The target is an EthD domain-containing protein from Monosporascus: MPATLVLAYPRGSNLDLTYYIDKHLPIALPALTRAGLVSWRVSKAAPGRDGQPASHEVFVFFEFEGVEQIARIAAPENAKANKDASEDLPNYSRLPPISWVVEETASAKLWTDVADCPRTGKEGRGRG

The starting binder is a nanobody (VHH): EVQLVESGGGLVQAGGSLRLSCVASGITVNSVFMAWYRQPPGNERDWVATIVGTRTFYADSVKGRFTVSRDNAKNTLYLQMNSLEPEDTATYYCWDFIQSIWGQGTLVTVSS

Predicted starting complex, target first:
Amino acid sequence: MPATLVLAYPRGSNLDLTYYIDKHLPIALPALTRAGLVSWRVSKAAPGRDGQPASHEVFVFFEFEGVEQIARIAAPENAKANKDASEDLPNYSRLPPISWVVEETASAKLWTDVADCPRTGKEGRGRG
Amino acid sequence: EVQLVESGGGLVQAGGSLRLSCVASGITVNSVFMAWYRQPPGNERDWVATIVGTRTFYADSVKGRFTVSRDNAKNTLYLQMNSLEPEDTATYYCWDFIQSIWGQGTLVTVSS
Repeated sequence: MPATLVLAYPRGSNLDLTYYIDKHLPIALPALTRAGLVSWRVSKAAPGRDGQPASHEVFVFFEFEGVEQIARIAAPENAKANKDASEDLPNYSRLPPISWVVEETASAKLWTDVADCPRTGKEGRGRG
Repeated sequence: EVQLVESGGGLVQAGGSLRLSCVASGITVNSVFMAWYRQPPGNERDWVATIVGTRTFYADSVKGRFTVSRDNAKNTLYLQMNSLEPEDTATYYCWDFIQSIWGQGTLVTVSS
């Protein structure tokens, strides 16, 4: 069952998004990749209704094939990468994130974009 | 401000039991990915057990003997260690993915 490790950096983190993507992720991704990371997304929160910053500034989503793969992040082979990532936090954020692990119970894709056009002849034109 | 504090270590005879505690302050442990590690004297830190949500995972060397549990009301992670062997002698550390920090550790010594 697909599972996502969700991180949310609270208001006041003053997260350095450029550093996070260009410097922090290269430190953190090796451990996640060895554990079976499928994809990741970094999303910036829109301002709240009152014009103030939202309760959380940045959301990060790490997708895995299942919770077992998330647990592999803690494997001993990842100890150095995990330590390096933990020590890097002050370089990009004033506050630690909150996290969740969520397991997908249902999903649907309701439409396909123009990239599926058969004219391109790409290997992925088959239906899966 | 945010801390993990391990406790419950001590000297115990082989075959005995101990329960280790890891208390978090400044943030809840109930929604997160946490782990236990141990460092035997003169050796590298080894993974022991992981909890992710309600799911638990164990190193082969401790399966059936060790159990991870959580008490959300006390903001505490536990490691119940049964049938202890001299090879379990180590300093035990709690690790939290969110905090990206380690505690100072608690020493477990298992005598034969």

The site combines a helical surface, including target V67, I70, A71, I73 and A74, with strands bearing L5, S99, V101 and E103. The nanobody covers the helical surface mainly with CDR1, CDR2 and its framework, while CDR3 reaches target L5, N82, S86, P97 and S99. Numbering is sequential along each chain and follows no antibody scheme. Every structure and binding verdict here is a prediction from a modeled interface, not a measurement.

## Mutant 1: F33K, T50K, S100D

The binder receives F33K, T50K and S100D, and the predicted outcome is a steep decline from the starting design, the first incumbent. Binder F33 originally lies against target I70, A71, I73 and A74, while binder T50 and S100 meet target A71 and S86, respectively. The mutant cannot be placed reliably, perhaps because two lysines now face a nonpolar patch.

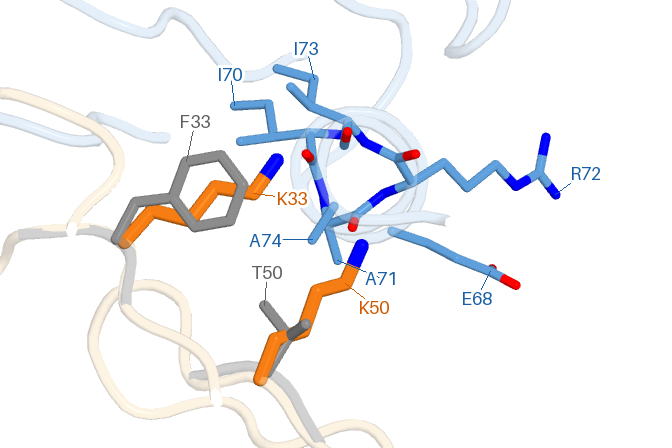
F33K and T50K laid onto the earlier pose, with old side chains gray, new ones orange and target residues, including I70, A71, I73 and A74, blue. Dashes in these pictures mark polar contacts in a single prediction; the description keeps to bonds found in a majority of the models.

## Mutant 2: A35M

A35M counts as a predicted loser for binding. Binder A35 only grazes target A74, and with methionine the model finds no dependable arrangement. There may be too little room for a long side chain.

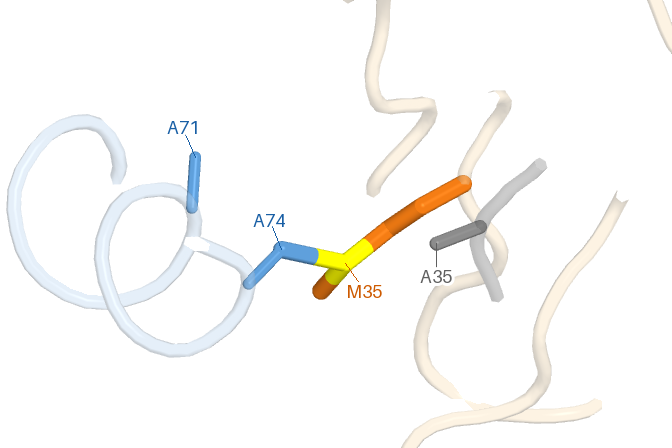
A35M beside target A71 and A74.

## Mutant 3: F33R

The F33R mutant's predicted affinity sinks far below the incumbent's. Replacing the ring that covers target I70, A71, I73 and A74 is enough by itself to leave the binding mode uncertain, suggesting that this hydrophobic patch accommodates a long, charged side chain poorly.

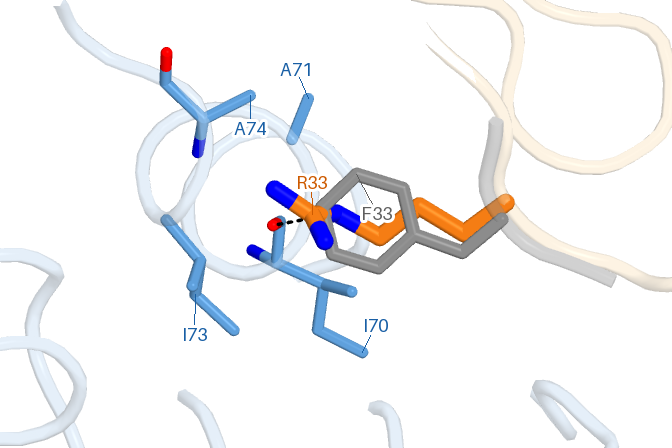
F33R with target I70, A71, I73 and A74.

## Mutant 4: T50L, F57Q, S100Y

The verdict on T50L, F57Q and S100Y is much poorer predicted binding. In the incumbent, F57 rests on target V67, E68 and A71. Losing that broad aromatic surface could explain why no convincing complex forms, although the other mutations may contribute.

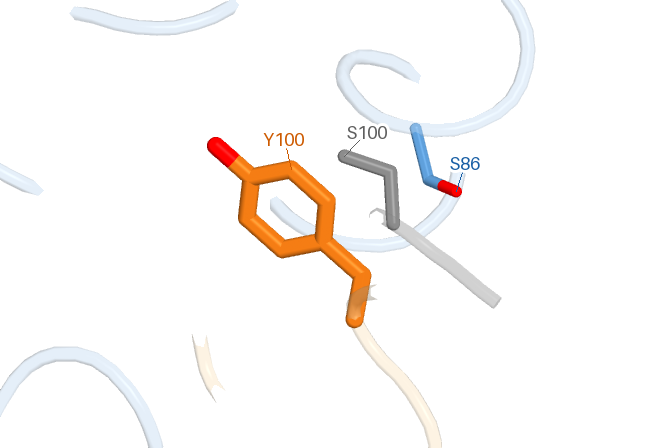
S100Y beside target S86.

## Mutant 5: W95F, F97W, I98Y

CDR3 takes on W95F, F97W and I98Y, and computed binding declines sharply. Beforehand, binder W95 meets target A74 and N82, binder F97 meets target L5, and binder I98 meets target P97 and S99. The mutant has no trustworthy placement, so its contacts cannot show which change is costly.

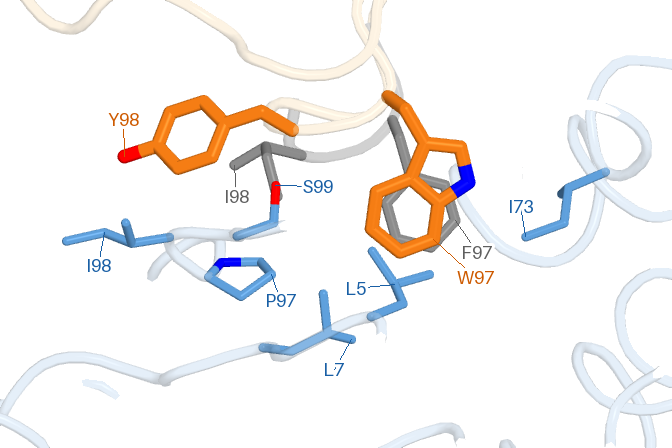
I98Y and F97W with target L5, L7, I73, P97 and S99.

## Mutant 6: A35I, T50N, I98V

Together, A35I, T50N and I98V make a predicted loser. Binder I35 now presses on target A74, binder N50 hydrogen-bonds to the backbone of target A71, and binder V98 retains target P97 and S99. Binder Q99 also reaches target P96. These contacts do not explain the decline.

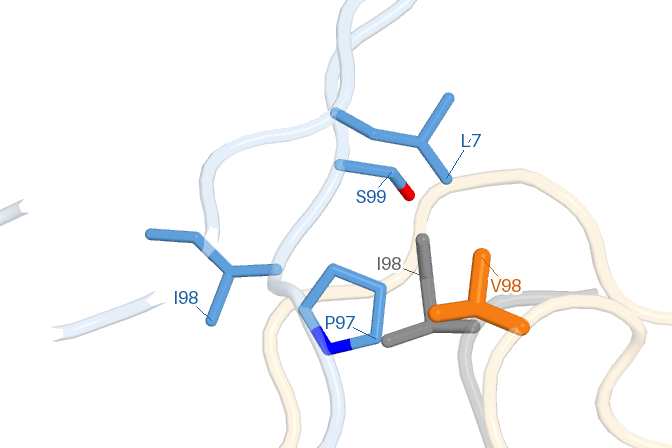
I98V near target L7, P97 and S99.

## Mutant 7: F33Y, F57H, S100Q

With F33Y, F57H and S100Q, expected affinity falls far below the incumbent's. Both phenylalanines on the target's V67 to A74 stretch become more polar rings, and the modeled complex becomes unreliable. The cost of burying polar groups there is a plausible cause.

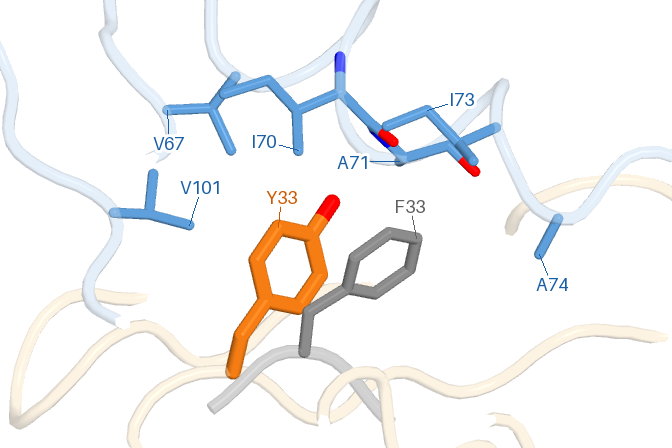
F33Y among target I70, A71, I73, A74 and V101.

## Mutant 8: V32I, F33I, R55Y

The verdict on V32I, F33I and R55Y is greatly improved predicted binding, and this mutant becomes the incumbent. Where binder V32 hardly reached target S99, I32 bonds to it through its own backbone and lies against target S99, W100 and V101. Binder I33 keeps target I70 and exchanges the other helical contacts for L5. Binder Y55 stays on target V67 and replaces the salt bridge to E103 with packing and a hydrogen bond.

Elsewhere, the backbone of binder I98 gains a hydrogen bond to target S86. A closer fit to the strands may underlie the gain, but no mutation can be credited individually.

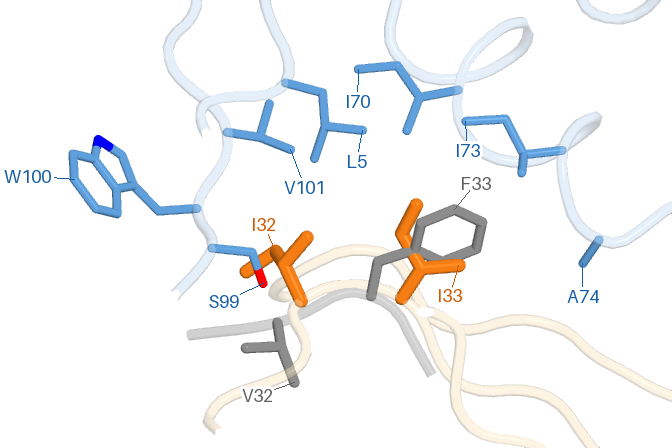
V32I and F33I with target L5, I70, S99, W100 and V101.

## Mutant 9: S31A, Y55S, S100Y

S31A, Y55S and S100Y are introduced, and the modeled outcome is a large decline. Binder S55 loses target E103 and scarcely reaches V67, probably because serine is too short. The backbone hydrogen bonds of binder I32 and I98 also vanish. Binder Y100 engages target A85 and S86, apparently without compensating.

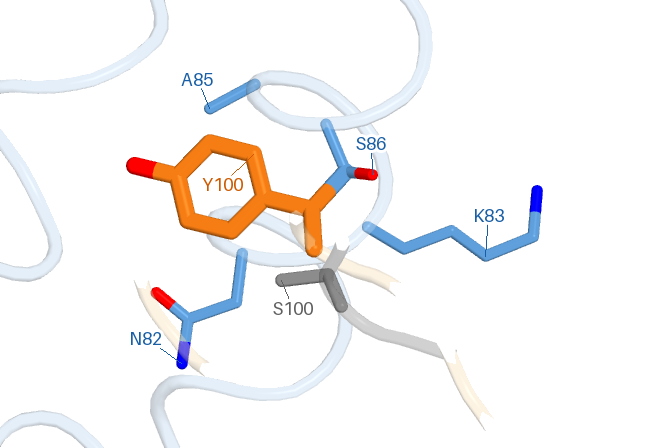
S100Y beside target N82, K83, A85 and S86.

## Mutant 10: I33V, F57Q, S100R

The combination of I33V, F57Q and S100R is a heavy loser in predicted binding. Binder V33 and Q57 merely brush surfaces their predecessors covered, and binder Y55 lets go of target E103. Although binder R100 lies along target N82, A85 and S86, the loosened hydrophobic packing seems to matter more.

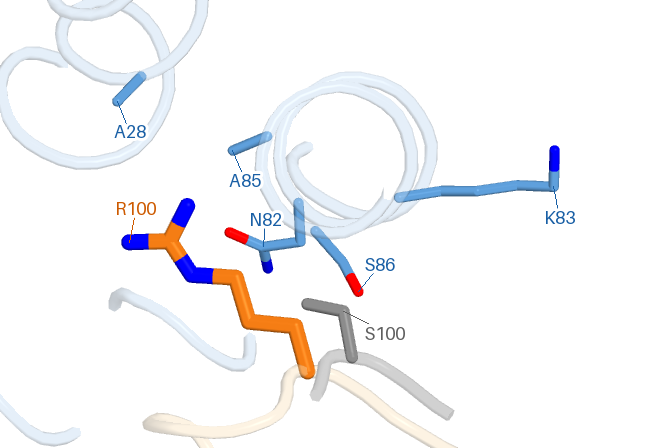
S100R near target N82, K83, A85 and S86.

## Mutant 11: I33V, A35L, F97E

With I33V, A35L and F97E, computed affinity drops far below the incumbent's. Binder F97 had been resting on target L5 and I73, which offer a carboxylate no partner. That mismatch, perhaps with crowding at binder position 35, may explain the absence of a well-defined complex.

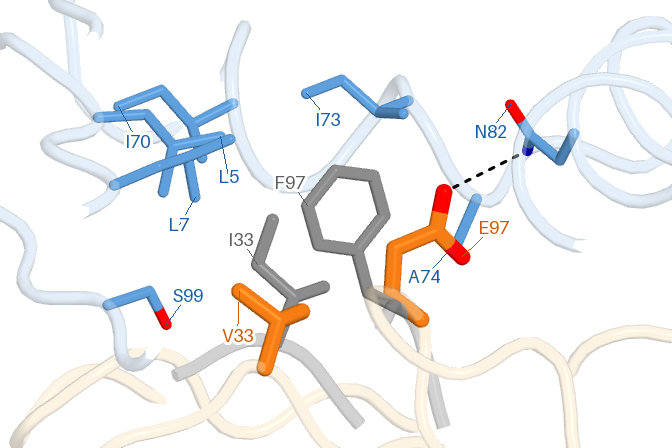
F97E and I33V with target L5, L7, I70 and I73.

## Mutant 12: F97W

The verdict on F97W is improved predicted binding, and the mutation is carried forward. The larger ring retains target L5 and I73 and adds L7, probably filling this hydrophobic area more completely. Binder I33 shifts from target L5 to I73. The same mutation appeared in mutant 5, where its companions or the earlier background presumably masked its value.

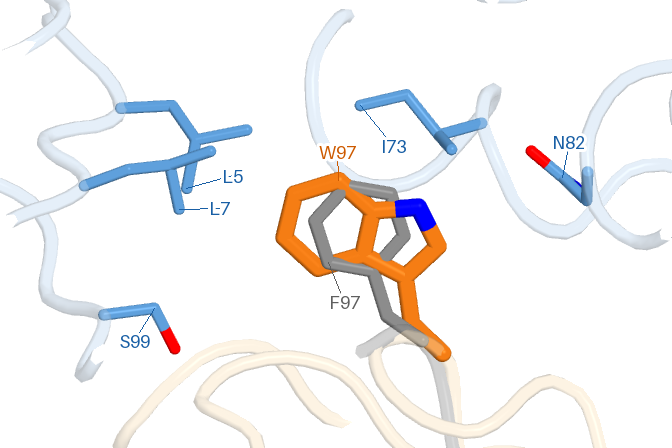
F97W among target L5, L7, I73, N82 and S99.

## Mutant 13: I32P, I98L, S100N

The binder acquires I32P, I98L and S100N, and the predicted outcome is an improvement, making this the incumbent. Binder P32 keeps target S99 and W100 and adds L5. Binder L98 moves from target P97 to S99, and binder N100 from target N82 to K83. Hydrogen bonds disappear at all three positions, so contacts alone explain little. Proline may help by restraining CDR1 in a suitable shape.

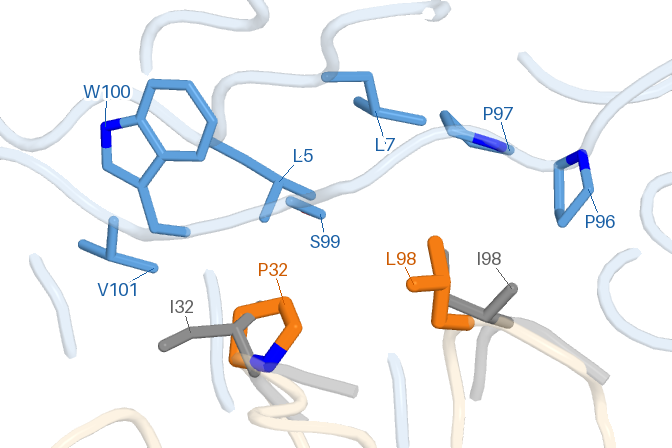
I32P and I98L with target L5, P97, S99 and W100.

## Mutant 14: W97M

W97M is a predicted loser by a wide margin. Tryptophan spans target L5, L7 and I73, whereas methionine only skims L5. Binder P32 and I33 also lose target L5 and I73, respectively. Hydrophobicity alone seems insufficient, and the broad ring may support its neighbors' packing as well.

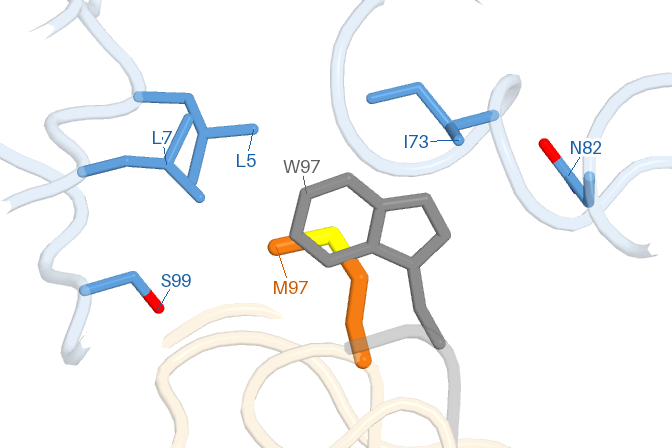
W97M near target L5, L7 and I73.

## Mutant 15: P32H, A35I, F57V

With P32H, A35I and F57V, modeled affinity sinks far beneath the incumbent's. Binder H32 keeps none of proline's contacts steadily, and binder V57 no longer reaches target V67. Binder I35 gains target A74, but binder W97 loses target L7, suggesting a disturbance that spreads beyond the mutated positions.

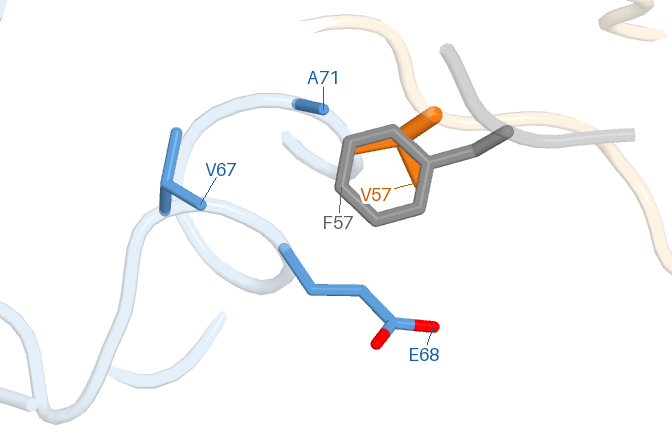
F57V beside target V67, E68 and A71.

## Mutant 16: Y55P, F57P, L98A

The verdict on Y55P, F57P and L98A is far weaker predicted binding. Binder P55 gives up target V67 and E103, binder P57 loses target A71, and binder A98 hardly meets target S99. Binder R45 replaces W47 against target P76. The prolines remove aromatic surface and may also distort CDR2.

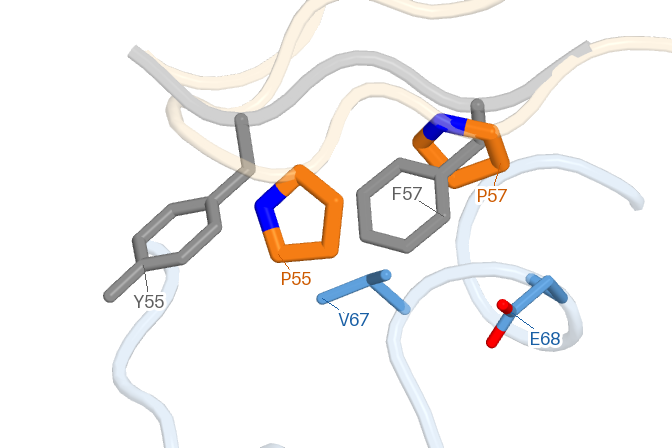
F57P and Y55P near target V67 and E68, with the old binder laid onto the new pose.

## Mutant 17: I33L, F57Y, N100V

I33L, F57Y and N100V are made together, and predicted binding declines steeply. Binder Y57 preserves the ring's contacts and adds a hydrogen bond to the backbone of target E68. However, binder L33 loses target I70, and binder V100 trades target K83 for N82 and S86. These modest shifts do not readily explain so large a loss.

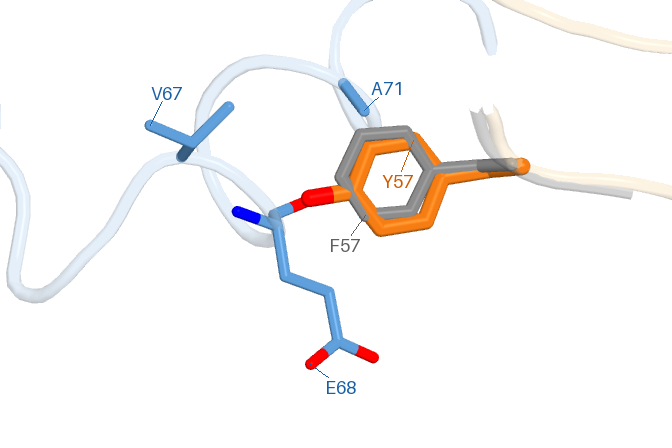
F57Y with target V67, E68 and A71.

## Mutant 18: L98F

L98F ranks as a loser for computed binding. The side chain leaves target S99 for L7, L89 and P97, and the backbones of binder F98 and Q99 both hydrogen-bond to target S86. The contacts leave the decline unexplained, showing that a busier interface need not be favored.

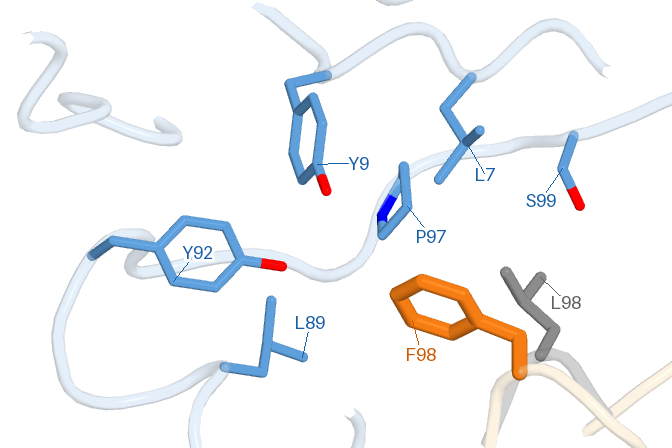
L98F among target L7, L89, P97 and S99.

## Mutant 19: T50W, F57N, Q99L

With T50W, F57N and Q99L, predicted affinity falls far short of the incumbent's, and no reliable binding mode emerges. Binder T50 sits against target A71 and A74, where tryptophan may not fit, while F57N removes the ring covering target V67, E68 and A71.

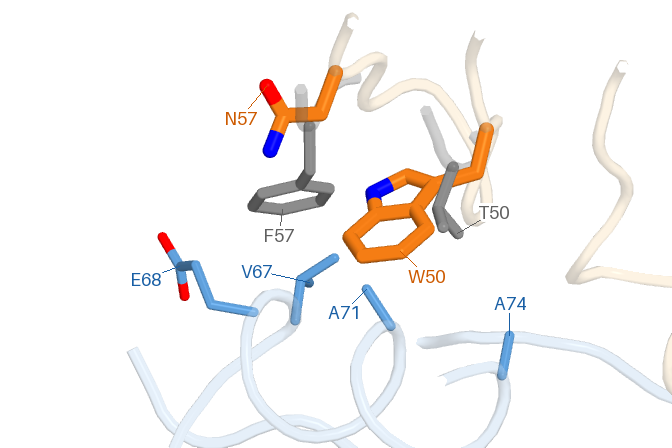
T50W and F57N beside target V67, E68, A71 and A74.

## The resulting design

The best design overall is mutant 13, which is predicted to bind far better than the start and differs from it by V32P, F33I, R55Y, F97W, I98L and S100N.

Its sequence is: EVQLVESGGGLVQAGGSLRLSCVASGITVNSPIMAWYRQPPGNERDWVATIVGTYTFYADSVKGRFTVSRDNAKNTLYLQMNSLEPEDTATYYCWDWLQNIWGQGTLVTVSS

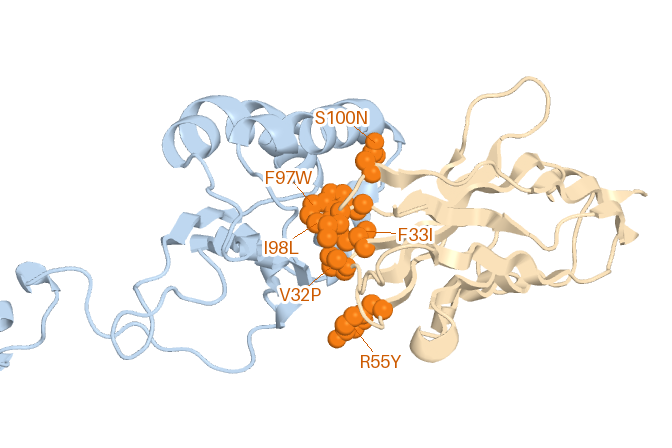
The whole final complex, with the target pale blue, the binder pale orange and side chains that differ from the start as orange spheres.

## What the target asks of a binder

The predictions favor closely fitted hydrophobic packing across the target's helical surface and strands. The clearest evidence concerns binder position 97, where tryptophan covers target L5, L7 and I73 and outperforms both phenylalanine and methionine in single mutations. Support for binder P32 on the strands, I33 on target I70 and I73, and binder Y55 on target V67 and E103 comes from combined changes, as does that for binder L98 and N100.

The favored design also keeps binder T50, V52, F57 and W95 on the helical surface, with framework Y37 bonding to the backbone of target A74 and framework W47 against target P76. Every replacement of binder T50 or F57 accompanies a predicted loss, though none is tested alone.

The predictions argue against charged side chains facing the nonpolar patch, enlarging binder A35, shrinking the aromatic residues at binder positions 55, 57 and 97, and placing phenylalanine at binder position 98. They favor preserving the fit of this hydrophobic center over simply adding contacts or hydrogen bonds around it.